Designing a minibinder against a Streptomyces LuxR family regulator

The target is a LuxR family transcriptional regulator from Streptomyces.

Target sequence: MKQVVLNCPYRDPGRDPIAKTVRLDRLTGRERQVLLLLGSGMNNTELSGELQIAERTVKAHTARVLEKLELPSRLEAAVVSVLLHEALCEDPGCVRGGGEAEDSPASAA

Starting binder: SLLNRMLMRELERRVRAIVRRYGEGGTPAGEKFIRAVLLIRKYFLNDPSITDEDVREIMGKVKNFFRGILPPRIADEALEAILELKALQ

Computed backbone of the complex, before any changes:
């Protein structure tokens, strides 16, 4: 089982300057799940069903992911998800096609 | 939808051929590259606001990610394939 992203999600800092700007540690667990599933190409309806949350919540999580990672678009987030898959897929519940994660932070208004 | 599925399969065929021609067929890096390219295609099929310039920009970042890992011409040729097939839809 290889759950730990060893060093840099892009492997070496000299190979990819983008690695310095992608702060996966800023994401909540739910936001990481959304990012992971964006890399599978799911639309908001599919994400809603997979995560068992409303589509509006999927949209909100996606917007937060873009803001926190300073990515300009859903497309870039999806590509980041593929490129950094190992860092994202270390979640114990992340089995492709079978993981379940249900959390709901208390209303933090 | 049928045309989009046909174009997706054709893109996959071309990109796999490119990766293979440069000696990366079946390697983990080659497979990750193919997944990234096909994902890009899937997103711009579903979002007409994504322009050719957006595709060029993201493929440039993918190329940069694989610098020193894959031959850089793989990304250049894949970009041309993406844009050629995008123009057919």
């Amino acid at each position: 089982m290889k759950q730990v992203v060893l060093n840099c999600p892009y492997r070496d800092p000299g190979r990819d300057p983008i690695a310095k700007t992608v702060r996966l540690d800023r994401l909540t667990g739910r936001e990481r799940q959304v990012l992971l599933l964006l890399g599978s190409g799911m639309n908001n309806t599919e994400l809603s069903g997979e995560l068992q949350i409303a589509e509006r919540t999927v949209k909100a999580h996606t917007a937060r992911v873009l803001e926190k990672l300073e990515l300009p678009s859903r497309l870039e987030a999806a590509v980041v998800s593929v490129l950094l898959h190992e860092a994202l897929c270390e979640d114990p519940g992340c089995v492709r096609g079978g993981g379940e994660a249900e959390d709901s932070p208390a209303s933090a208004a | 939808s049928l045309l989009n599925r046909m174009l997706m399969r054709e893109l996959e065929r071309r990109v796999r051929a490119i990766v293979r021609r440069y000696g990366e067929g079946g390697t983990p890096a080659g497979e990750k590259f193919i997944r990234a390219v096909l994902l890009i295609r899937k997103y711009f099929l579903n979002d007409p606001s994504i322009t050719d310039e957006d595709v060029r920009e993201i493929m440039g970042k993918v190329k940069n990610f694989f610098r020193g890992i894959l031959p850089p011409r793989i990304a250049d040729e894949a970009l041309e394939a993406i844009l050629e097939l995008k123009a057919l839809q």

However plausible they seem, the structures and binding effects described here are computed predictions, not measurements.

Q: Binder K32 forms a salt bridge with target E86 and a hydrogen bond to the backbone of target L83, while binder F65 lies against target Y10, D16 and L83. How does K32->R + F65->K fare?

A: It is strongly disfavored by the calculation, and no reliable binding arrangement emerges. Arginine keeps the charge, so putting lysine in place of a ring beside a target leucine is the likelier culprit, though neither replacement is tested alone.

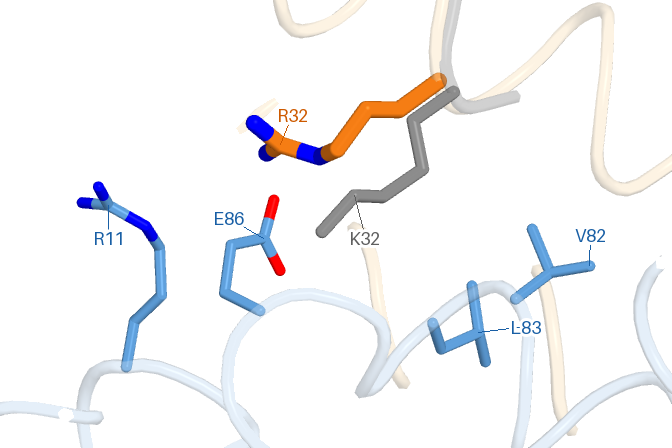
K32->R laid onto the earlier pose, with the old side chain gray, the new one orange, and target R11, V82, L83 and E86 blue. Each close-up shows one of several predicted models, with close polar atoms joined by dashes; only those that persist from model to model count as bonds in the text.

Q: Binder F66, like K32, rests on target L83. What follows from K32->Q + F66->L?

A: This mutant is also strongly disfavored and cannot be placed with confidence. Glutamine cannot form a salt bridge and leucine is smaller than phenylalanine, so either or both may loosen the hold on this patch.

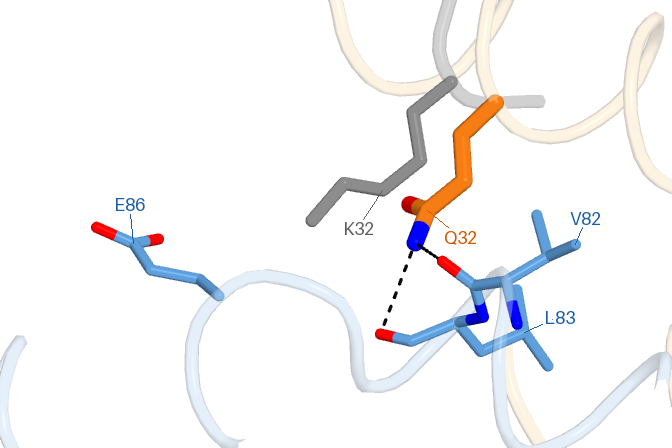
K32->Q beside target V82, L83 and E86.

Q: Binder R35 grazes target V82, and I50, in a binder loop, contacts target L75. What about R35->T + I50->V?

A: The calculation strongly disfavors it. T35 settles against target V82 and binder F65 gains target I18, but V50 has no lasting contact. Valine may be too short to cover the target leucine, and losing the arginine may also cost something.

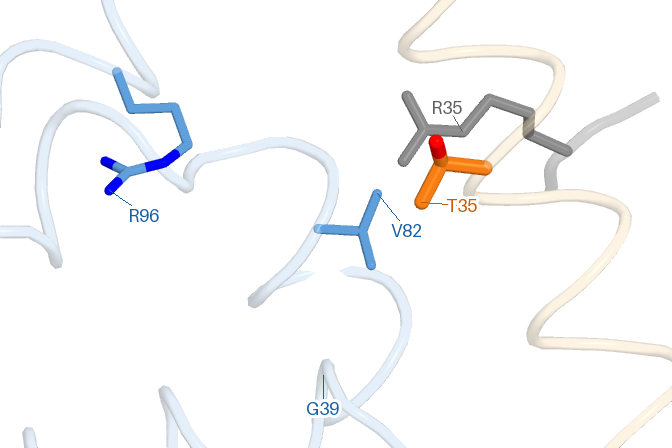
R35->T with target G39, V82 and R96.

Q: L39, in the binder's second helix, sits against target G39 and A78, while binder loop residue R67 just brushes target R15. How does L39->V + R67->A compare?

A: It is favored and becomes the running best. V39 keeps both partners and adds target V79 and V82, while A67 stays clear of the target and binder F65 loses target Y10. Compact valine probably fits this nonpolar surface better, although removing a positive charge near target R15 could contribute.

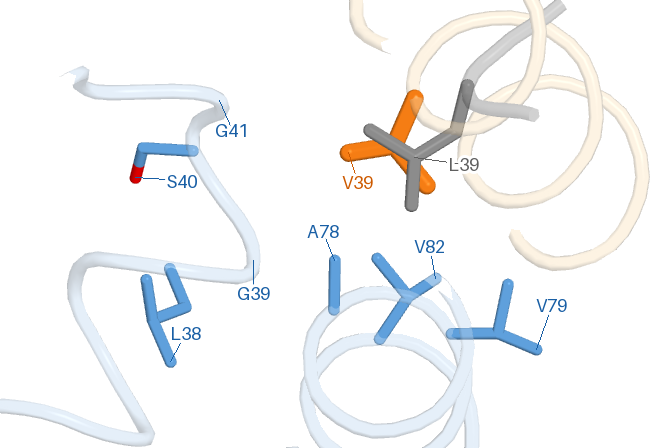
L39->V among target G39, A78, V79 and V82.

Q: Neither R41 in the binder's second helix nor N64 in its third has a steady target partner. What does R41->M + N64->Y do?

A: The calculation favors it, and both replacements join the running best. Y64 lies across target loop residues D16, P17 and I18, while M41 makes no steady contact. Binder K32 gains a hydrogen bond to the backbone of target V82, and binder E57 is no longer near the like charge of target E76. The added ring may help, but its share cannot be separated from that of M41.

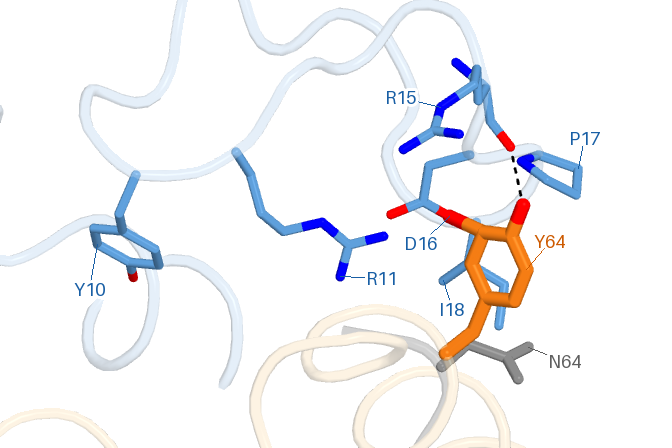
N64->Y near target D16, P17 and I18.

Q: Binder A36 lightly touches target V82 and L83, and binder K61 forms a salt bridge with target E76. What is the effect of A36->Q + K61->I?

A: The mutant is strongly disfavored. Q36 presses on target V79, V82 and L83, and I61 trades the salt bridge for contact with target I18. The binder shifts, and its V39 loses target A78. Crowding at position 36 and the lost charge pair are both plausible causes.

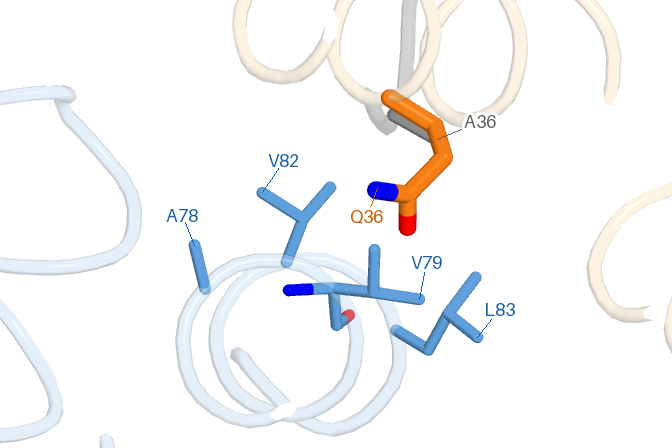
A36->Q facing target A78, V79, V82 and L83.

Q: Binder Y43 hydrogen-bonds to the backbone of target L38 and lies against target G41, R74, L75 and A78. Binder A67 has no partner. How does Y43->F + A67->L fare?

A: The calculation is indifferent, so the running best stands. F43 keeps target R74, L75 and A78 without the hydrogen bond, and L67 finds no partner. The ring appears to matter more than its hydroxyl.

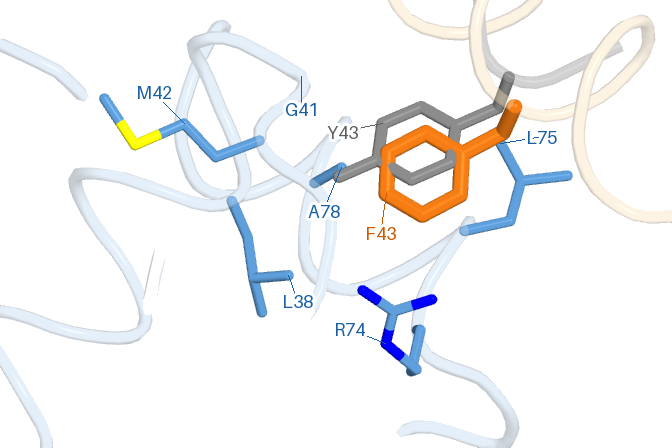
Y43->F with target L38, G41, R74, L75 and A78.

Q: A17, in the binder's first helix, makes no steady contact, while binder F65 now touches target Y10 and L83. What comes of A17->E + F65->Y?

A: It is neither favored nor disfavored. E17 stays off the interface, and Y65 keeps only target L83 as the binder shifts. Either aromatic ring seems adequate beside that leucine.

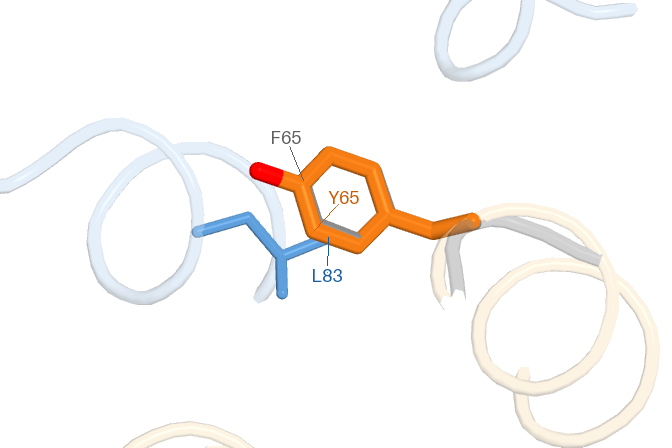
F65->Y beside target L83, with the old binder laid onto the new pose.

Q: Binder A36 skims target V82 and L83, and binder K42 rests on target G41. What happens with A36->R + K42->E?

A: The calculation strongly disfavors the pair and finds no dependable pose. As with glutamine, a long polar side chain at 36 may not fit against the nonpolar target helix, though the charge reversal at 42 could share the blame.

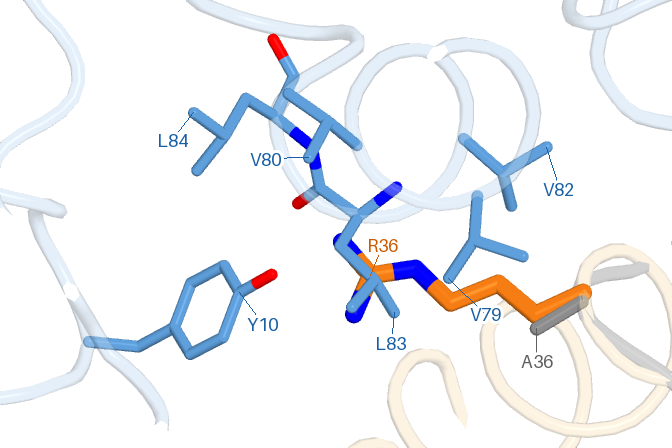
A36->R laid onto the earlier pose, near target V79, V82 and L83.

Q: Binder I40 contacts target L75 and V79, and binder Y64 covers target D16, P17 and I18. How does I40->V + Y64->W compare?

A: It comes out about level with the running best. V40 only grazes its partners, and W64 holds no steady contact. The thinner contacts do not explain this result, which suggests that the tyrosine's packing is dispensable.

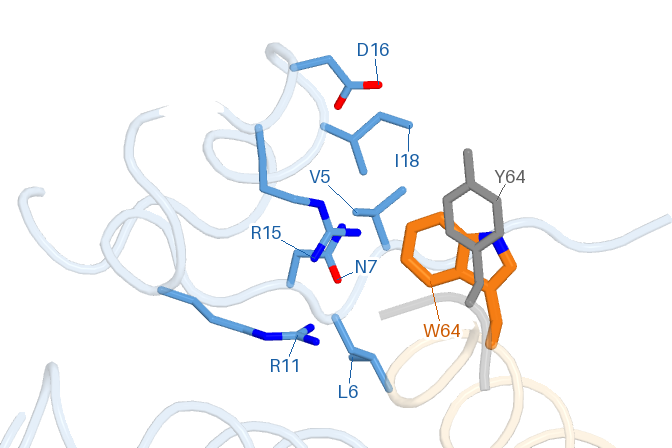
Y64->W with target R11, R15, D16 and I18.

Q: Binder Y43 spans the patch around target L38 and R74, and I58, in the binder's third helix, meets target E76 and V79. What about Y43->F + I58->L?

A: The calculation shows no clear preference. The binder shifts, F43 retains the ring's packing, and L58 touches target L75 and V79. The hydroxyl again looks optional, and leucine seems a fair substitute at 58.

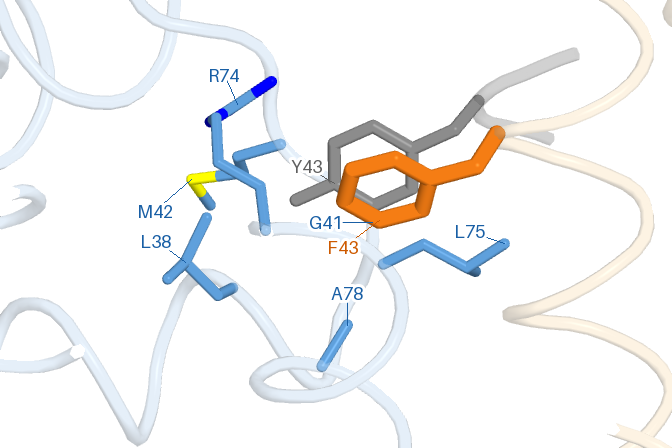
Y43->F among target L38, G41, R74, L75 and A78.

Q: Binder R35 now lies against target R96 despite their like charges, and binder K42 touches target G41. What does R35->Q + K42->Y do?

A: It is disfavored. Q35 only brushes target V82 and R96, Y42 keeps target G41, and binder K32 loses its hydrogen bond to the backbone of target L83. The lost packing and bond may outweigh any relief from repulsion.

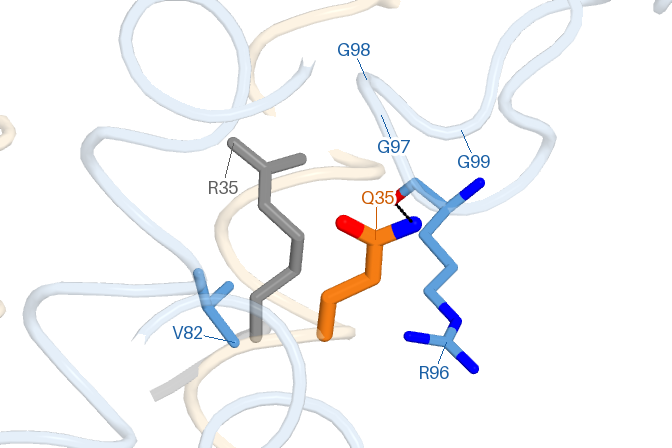
R35->Q near target V82, R96 and G97.

Q: Binder V39 nestles against target G39, A78 and V82, a helical turn from where binder R35 meets target R96. What follows from R35->I + V39->S?

A: This mutant is strongly disfavored by the calculation. I35 touches target V82 and R96, the binder shifts, and S39 exchanges its packing for a hydrogen bond to the backbone of target G39. That bond is probably poor compensation for a snug nonpolar fit.

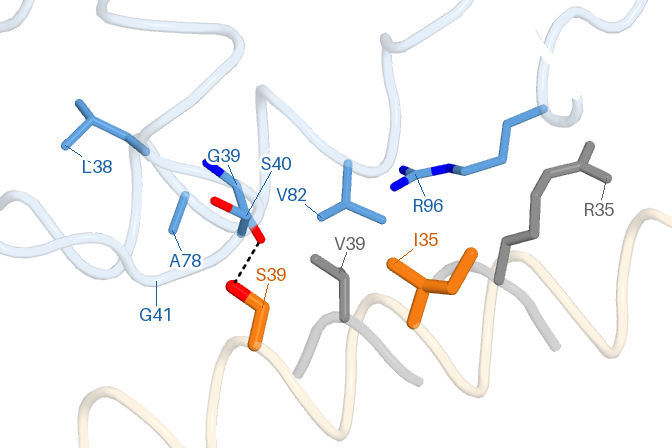
V39->S + R35->I with target G39, A78, V82 and R96.

Q: Binder Y64 covers target D16, P17 and I18, and its neighbor F65 meets target Y10 and L83. How does Y64->D + F65->Y fare?

A: The result is roughly neutral. In a shifted pose, D64 merely skims target R15 and P17, while Y65 holds target L83. A ring at 64 appears unnecessary.

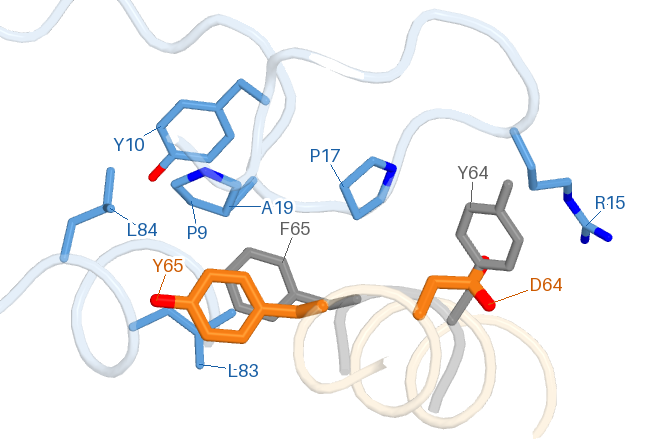
F65->Y + Y64->D with target Y10, R15, P17 and L83.

Q: With binder V39 on target G39, A78 and V82, and binder Y64 on the target loop around P17, what comes of V39->W + Y64->W?

A: It is strongly disfavored, and no trustworthy complex emerges. Since W64 is tolerated in an earlier mutant, the likely cause is tryptophan's bulk in the tight space at 39.

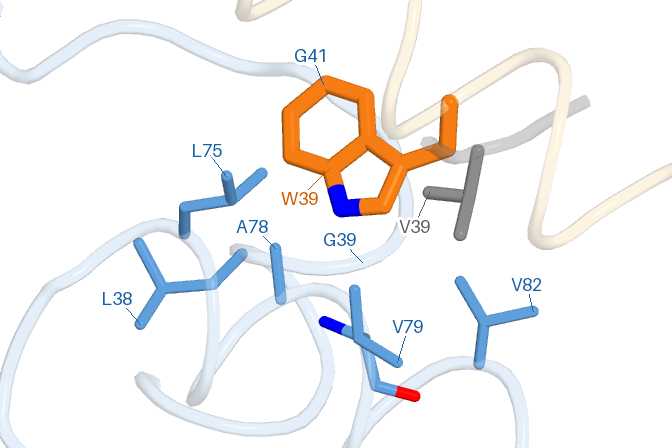
V39->W among target G39, A78, V79 and V82.

Q: Binder R35 touches target R96, and the ring of binder Y43 covers target G41, R74, L75 and A78. What is the effect of R35->M + Y43->D?

A: The calculation disfavors it. The binder shifts, M35 grazes target V82, and D43 forms a salt bridge with target R74 but otherwise keeps only target L75. The charge pair seemingly cannot replace the ring's broad coverage, although M35 may contribute to the loss.

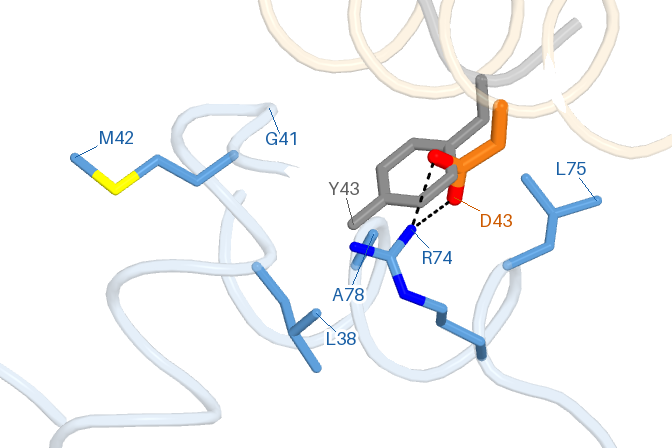
Y43->D beside target L38, R74, L75 and A78.

Q: Binder I58 meets target E76 and V79, and binder F66 rests on target L83. What happens with I58->M + F66->A?

A: The mutant is disfavored. M58 keeps both partners and adds target L75 in a shifted pose, but A66 no longer reaches the target. Removing the ring from target L83 is the likelier cost.

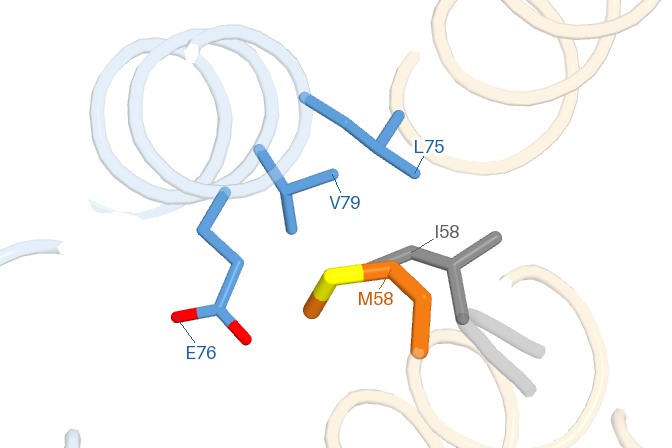
I58->M with target L75, E76 and V79.

Q: Binder I50 touches target L75, and binder Y64 lies on target D16, P17 and I18. How does I50->E + Y64->M compare?

A: The calculation rates it about even. E50 still reaches target L75, perhaps through its methylene groups, while M64 has no lasting contact. Reach may matter more than a wholly nonpolar side chain at 50.

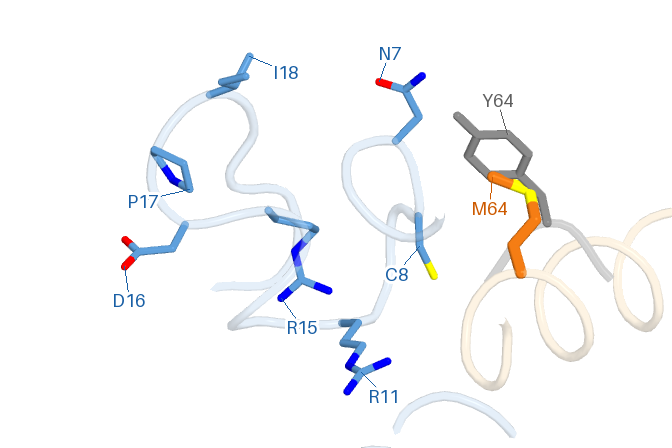
Y64->M near target R15, D16, P17 and I18.

The overall best carries L39->V + R41->M + N64->Y + R67->A. The calculation strongly favors it over the start and predicts its interface with confidence.

Final binder: SLLNRMLMRELERRVRAIVRRYGEGGTPAGEKFIRAVLVIMKYFLNDPSITDEDVREIMGKVKYFFAGILPPRIADEALEAILELKALQ

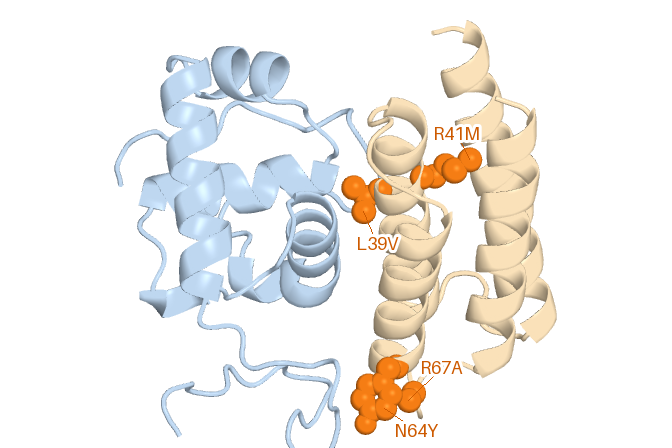
The whole final complex, with the target pale blue, the binder pale orange and side chains that differ from the start as orange spheres.

The predictions favor a binder whose second and third helices cover the nonpolar surface of target L75, A78, V79, V82 and L83. Because the replacements come in pairs, the preferences at single positions are inferences. On the binder, they point to a compact nonpolar residue such as valine at 39, a small one at 36, and aromatic rings at 43, 65 and 66. They also support keeping lysines at 32 and 61 to pair with target E86 and E76, along with arginine at 35, lysine at 42, and a side chain at 50 long enough to reach target L75.

Binder positions 40 and 58 accept similar nonpolar residues, and 64 tolerates varied ones even though its tyrosine arrives in a favored mutant. The predictions argue against bulk at 36 or 39, shortening the side chain at 66, and giving up nonpolar packing at 39 or 43 for a hydrogen bond or salt bridge.